Side-chain replacements in a minibinder against RecX

The target is the regulatory protein RecX from Thermotogota, possibly a single domain of it: MNDAIKAIDDYARILFRYRIRTEWETRERCAEKGFDSESIEALIERLKERGLLDDDRFLRMYLYEGLTLKKKGIYVLREELSRLGIARDQIMEAWRALSKREDIPALLAQWASKEKSFDPNRWKTKMLKRGFESEDIGQALEVLEDRD

The starting design is a 93-residue minibinder: MSTEEEFQSVLEEIRNLKADDEETYNAKLSAIFERVLSKLSLEQQKEIKEAYKASGSGSPLQFVHFFYLFADEESLAALSEILKALEEAAYRR

The site is largely helical and rich in arginine. Binder helix 4 lies against target Phe16 through Ile20, Arg50 through Leu52, Arg57 and Met61, while helix 5 meets target Arg50, Arg57 and Arg60. Structures and outcomes alike are computed, with each effect judged from the modelled interface and nothing measured in a laboratory. Each variant is made from, and compared with, the best design so far, called the incumbent.

1. Q62I replaces a helix 4 glutamine that hydrogen-bonds to the backbone of target Tyr18 and rests against Arg19. The prediction is essentially unchanged, and the starting design stays. Isoleucine gives up those contacts and only grazes target Met61, which suggests they contribute little.

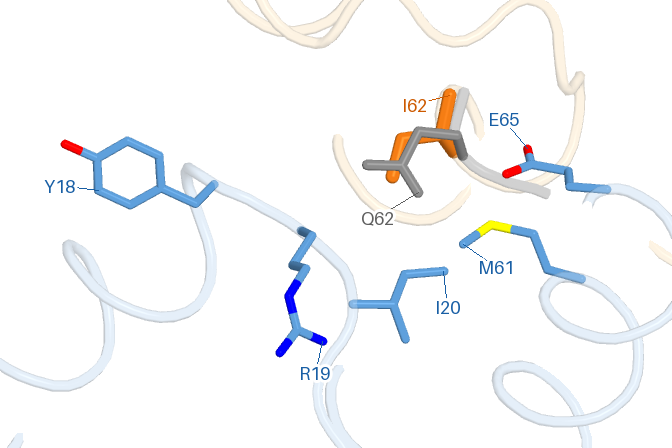
Q62I near target Tyr18, Arg19 and Met61, with the old side chain gray, the new one orange and target residues blue. In every panel, a dashed line is a polar contact in that particular model; only those that persist from model to model count as bonds in the text.

2. R92Y and R93M alter the binder's tail, where Arg92 brushes target Arg101 and Arg93 leans on target Tyr64. The variant ranks lower and is dropped. Both new residues merely skim target Arg101, and binder Phe66 leaves target Arg17. Lost tail packing may contribute, but neither replacement is isolated.

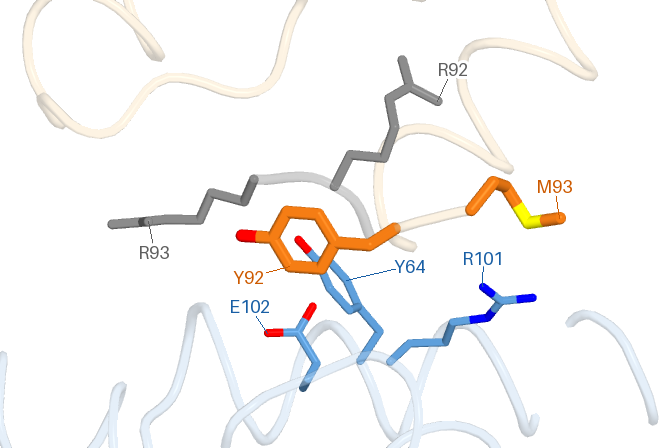
R92Y and R93M near target Tyr64, Arg101 and Glu102, with the old binder laid onto the new pose.

3. S59R changes a loop serine in marginal contact with target Met61 and Glu65. It comes out level with the incumbent and is not kept. The arginine reaches target Glu65 and Leu69, while binder Phe66 again leaves target Arg17. These changes may cancel, or both may be minor.

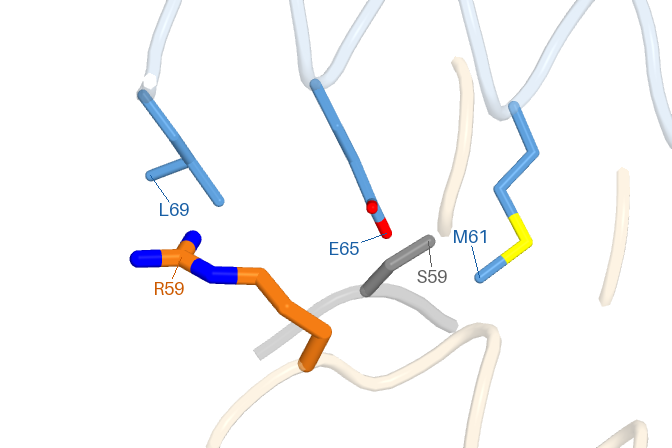
S59R beside target Met61, Glu65 and Leu69.

4. Q62V and F66P both fall in helix 4, where Gln62 meets target Tyr18 and Arg19 and Phe66 lies against target Arg17. The pair is computed to be strongly unfavorable and is discarded. No reliable bound arrangement emerges. Proline disrupts helical hydrogen bonding and is the likelier cause, since position 62 tolerates isoleucine, though valine is not tested alone.

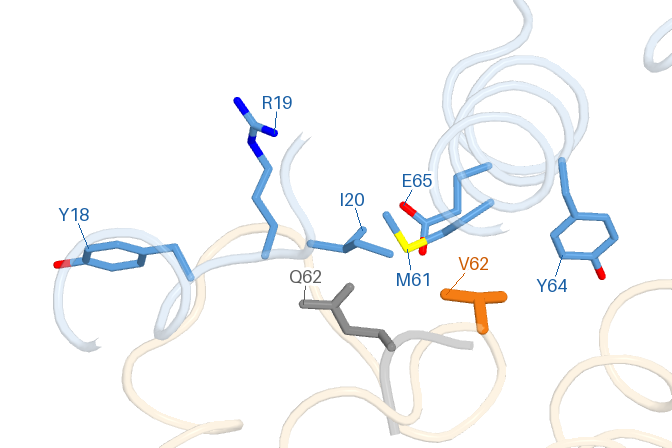
Q62V near target Tyr18, Arg19 and Met61, with the variant laid onto the earlier design's pose.

5. Y68R replaces a helix 4 tyrosine that touches target Gly51, Leu52 and Arg57 and hydrogen-bonds through its backbone to Arg50. This is predicted to boost binding greatly, and the variant becomes the incumbent. Arginine retains the backbone bond and the packing with target Gly51 and Leu52, but puts its charge near the likewise positive Arg57. The contacts do not explain the gain.

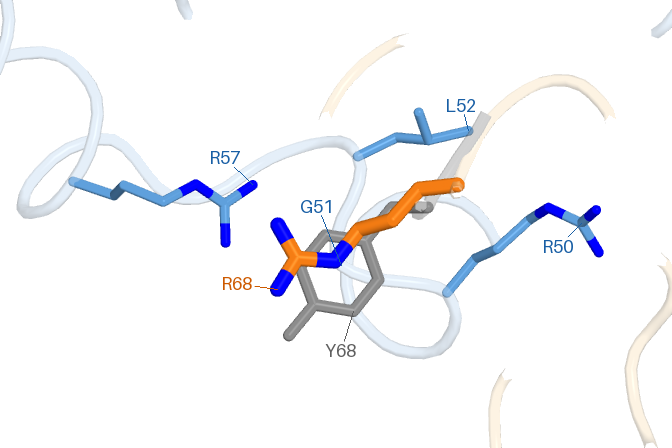
Y68R among target Arg50, Gly51, Leu52 and Arg57.

6. L61F changes a helix 4 leucine resting on target Met61, and K84N a helix 5 lysine with no lasting target contact. The variant comes out ahead in the prediction, so both are carried forward. Phenylalanine covers target Glu65 as well as Met61, while the asparagine stays unengaged. Broader packing is a plausible reason, although the replacements cannot be separated.

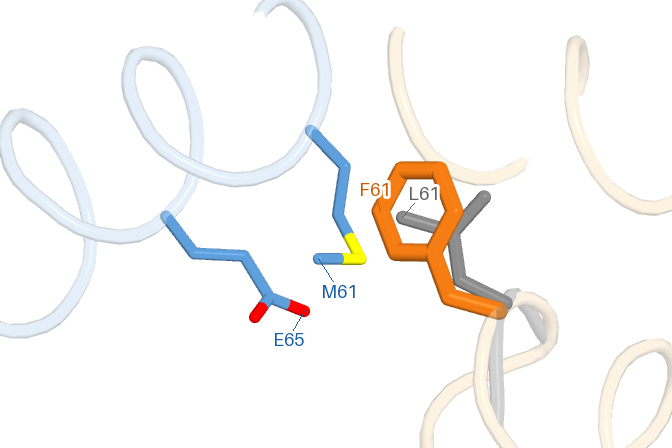
L61F against target Met61 and Glu65.

7. I82V shortens a helix 5 residue that does not consistently touch the target. The ranking hardly moves, and the binder keeps Ile82. Valine is equally uninvolved, so the missing carbon probably matters little to the interface.

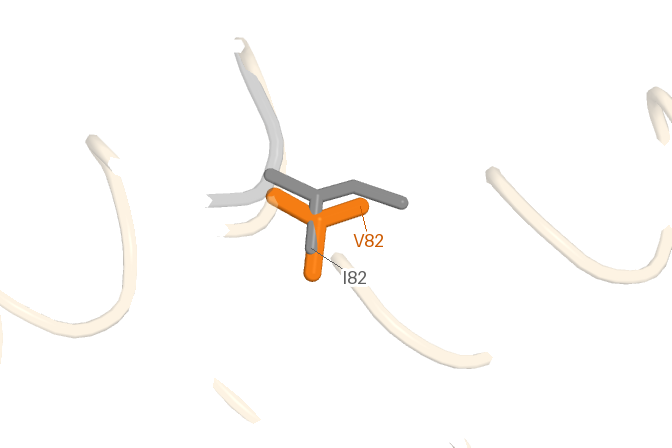
I82V, with no target residue close enough to be drawn.

8. F61Y and H65I alter helix 4. Binder Phe61 covers target Met61 and Glu65, while His65 nestles among target Phe16, Arg19 and Ile20 and hydrogen-bonds to the Phe16 backbone. The variant ranks far lower and is set aside. It cannot be placed on the target with confidence. Isoleucine's side chain cannot supply histidine's hydrogen bond, a possible cause, but tyrosine's added hydroxyl may also interfere.

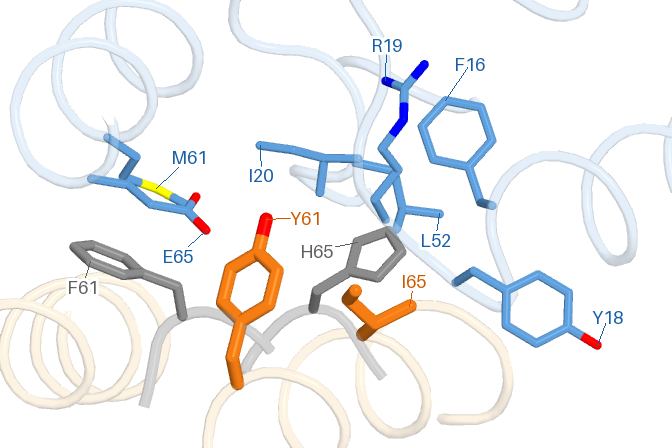
F61Y and H65I with target Phe16, Arg19, Ile20, Met61 and Glu65.

9. L69F replaces a helix 4 leucine seated against target Phe16, Arg17 and Leu52, and R93K the terminal arginine, which now only brushes target Tyr64. Together they are expected to hurt considerably, and neither is kept. The phenylalanine adds target Arg13 and the lysine settles on Tyr64, but binder Phe66, Phe70 and Tyr91 lose their packing with target Arg17, Arg13 and Met61, respectively. The larger ring may displace its neighbors, at a cost that new contacts with target Tyr18 and Arg19 do not repay.

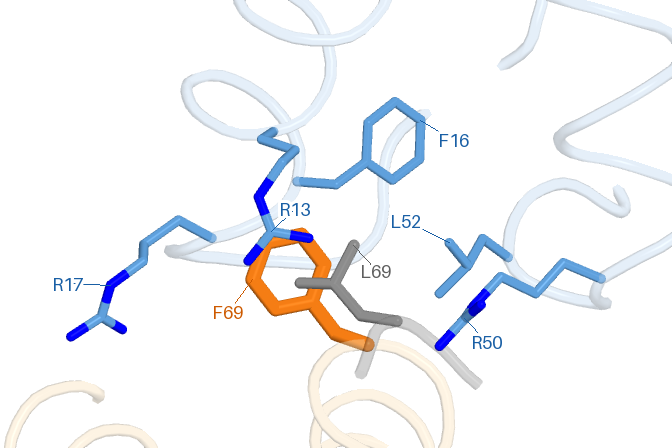
L69F among target Arg13, Phe16, Arg17 and Leu52.

10. E47D shortens a helix 3 glutamate that grazes target Arg17, and L76V a helix 5 leucine lying against target Arg50. The prediction puts this variant behind, and the incumbent stands. Aspartate has no stable contact and valine scarcely reaches target Arg50. Binder Glu88 also loses its salt bridge to target Arg60, and binder Tyr91 leaves target Met61. Reduced reach at either position could be responsible.

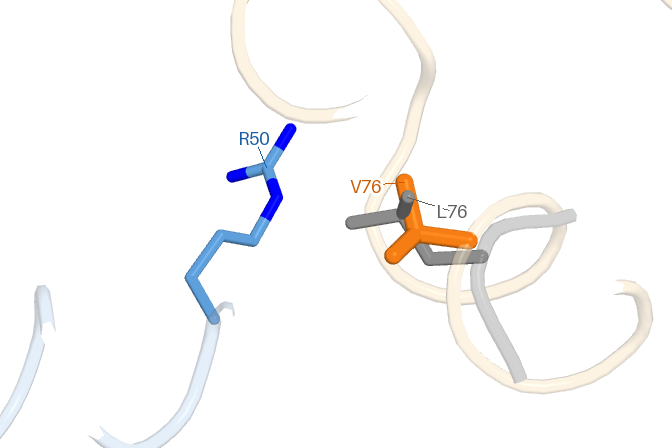
L76V beside target Arg50.

11. F70Y adds a hydroxyl to a helix 4 ring that lies against target Arg13 and Arg17. The computed effect is neutral, so Phe70 remains. Tyrosine trades that packing for a hydrogen bond to target Arg17, apparently an even exchange.

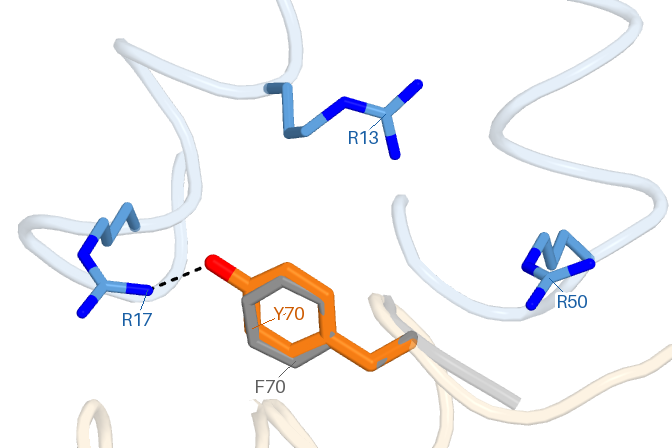
F70Y near target Arg13, Arg17 and Arg50.

12. F61M and F70W replace helix 4 rings, the first touching target Met61 and Glu65, the second target Arg13 and Arg17. Binding is predicted to diminish sharply, and the incumbent is retained. The methionine meets target Arg57 and Met61, while tryptophan only skims target Arg13 and Arg50. Other contacts shift too, including binder Phe66 leaving target Arg17. Since position 70 accepts tyrosine, tryptophan may be too bulky, though losing the ring at 61 could matter as much.

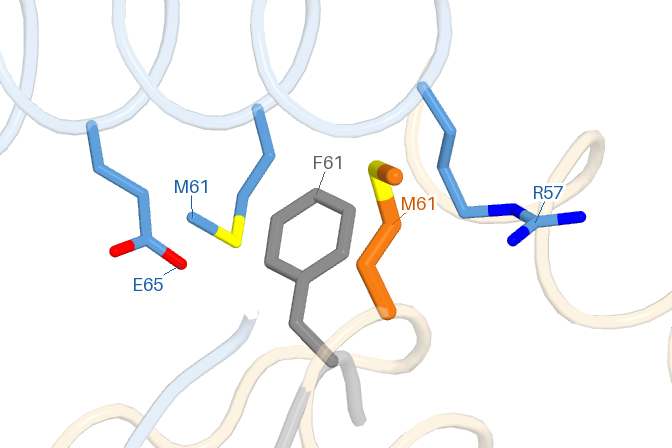
F61M near target Arg57, Met61 and Glu65.

13. E73D shortens a helix 5 glutamate at the edge of target Arg50. The variant ranks alongside the incumbent and is not adopted. Aspartate forms a salt bridge with that arginine, but the cost of shedding water may offset the attraction.

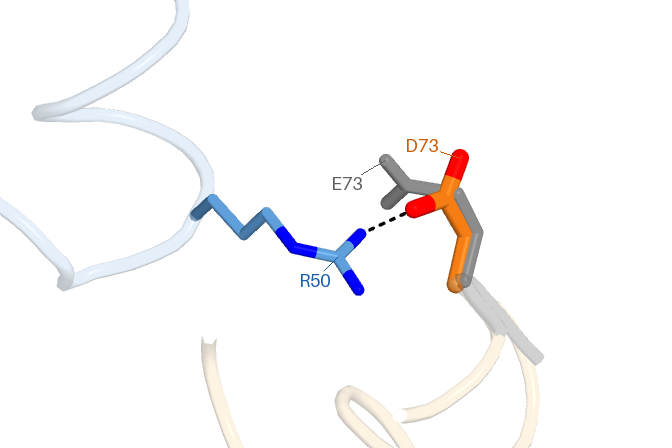
E73D beside target Arg50.

14. D20E lengthens a binder loop residue with no regular target partner. No real difference is predicted, and Asp20 stays. Glutamate keeps the charge and also finds no partner, which probably accounts for the result.

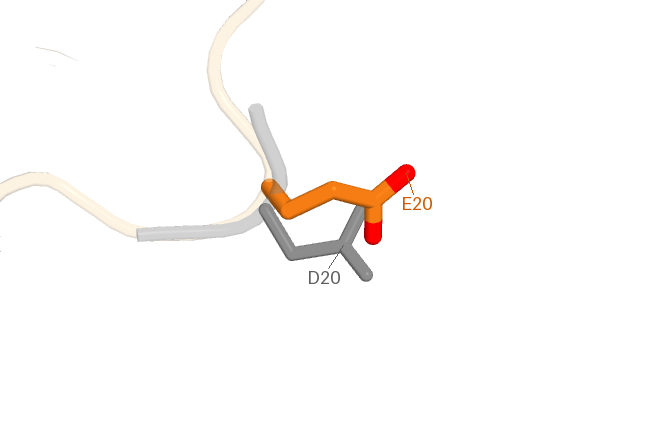
D20E, with no target residue near enough to appear.

15. Y91H replaces a helix 5 tyrosine that spans target Arg60, Met61 and Tyr64, hydrogen-bonds to the Met61 backbone, and bonds through its own backbone to Arg101. It is computed to be unfavorable, so Tyr91 is kept. Histidine holds only target Tyr64, and binder Phe61 loses target Glu65, although binder Glu87 gains packing with target Arg57. The smaller ring seems unable to bridge this patch.

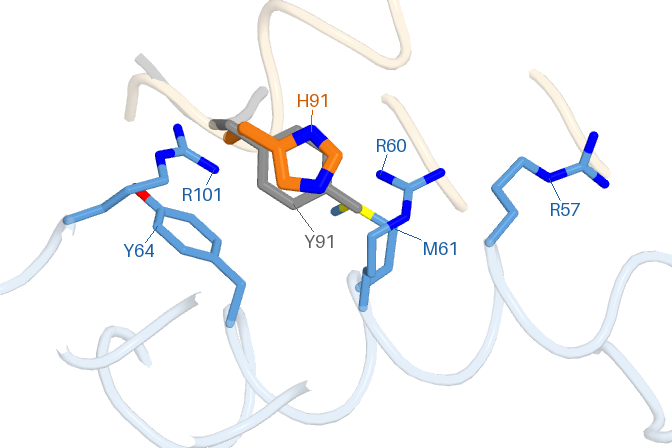
Y91H with target Arg60, Met61, Tyr64 and Arg101.

16. F66I and R68Q change helix 4, where Phe66 rests on target Arg17, and Arg68 lies over target Gly51 and Leu52 with its backbone bonded to Arg50. The variant falls far behind in the prediction and is dropped. Isoleucine makes no lasting contact. Glutamine keeps the backbone bond and hydrogen-bonds to target Arg57, but leaves Gly51 and Leu52. Despite new packing elsewhere, binder Glu88 and Tyr91 lose their bonds to target Arg60 and Met61. Lost contacts may outweigh the relief of charge repulsion, with neither replacement singled out.

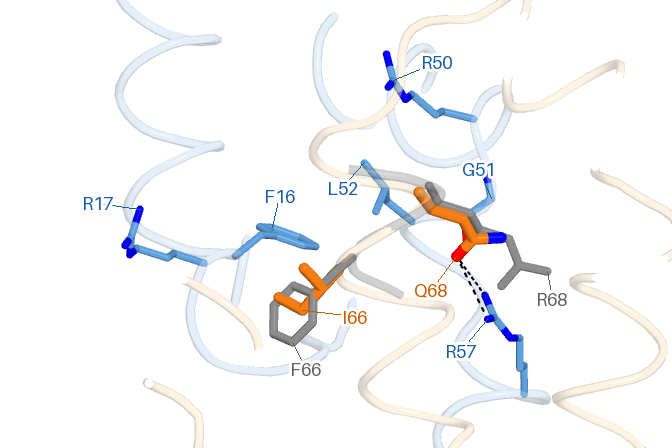
F66I and R68Q with target Arg17, Arg50, Gly51, Leu52 and Arg57.

The best design is variant 6, which carries Y68R, L61F and K84N and ranks far higher than the start: MSTEEEFQSVLEEIRNLKADDEETYNAKLSAIFERVLSKLSLEQQKEIKEAYKASGSGSPFQFVHFFRLFADEESLAALSEILNALEEAAYRR

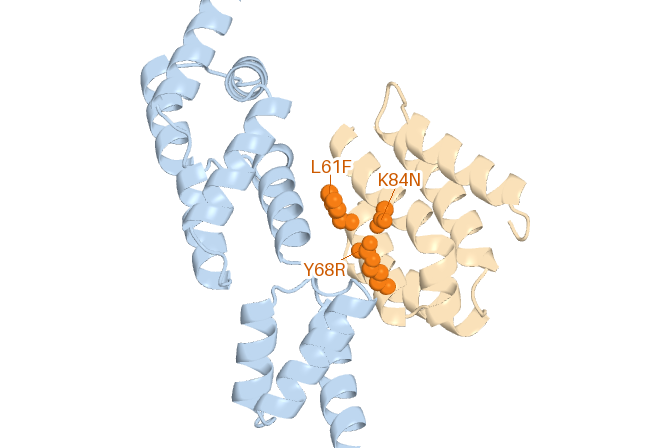
The final complex, with the target pale blue, the binder pale orange and side chains that differ from the start as orange spheres.

The predictions favor an interface carried by binder helices 4 and 5. The clearest preferences are arginine at binder position 68, over target Gly51 and Leu52 despite the nearby positive charge, and tyrosine at 91, bridging target Arg60, Met61 and Tyr64. Paired replacements give less certain support for phenylalanine at 61 against target Met61 and Glu65, a hydrogen-bonding histidine at 65 beside target Phe16, and leucines at 69 and 76. Position 70 takes phenylalanine or tyrosine. Binder Glu87 and Glu88 pair with target Arg57 and Arg60, though neither is tested directly.

The changes to avoid, each seen only in combination, are proline within helix 4, greater bulk at 69, tryptophan at 70, and shorter side chains at 68 or 76. An added salt bridge or hydrogen bond does not by itself ensure a predicted gain. On this arginine-rich surface, the predictions appear to favor well-fitted packing over simple charge matching.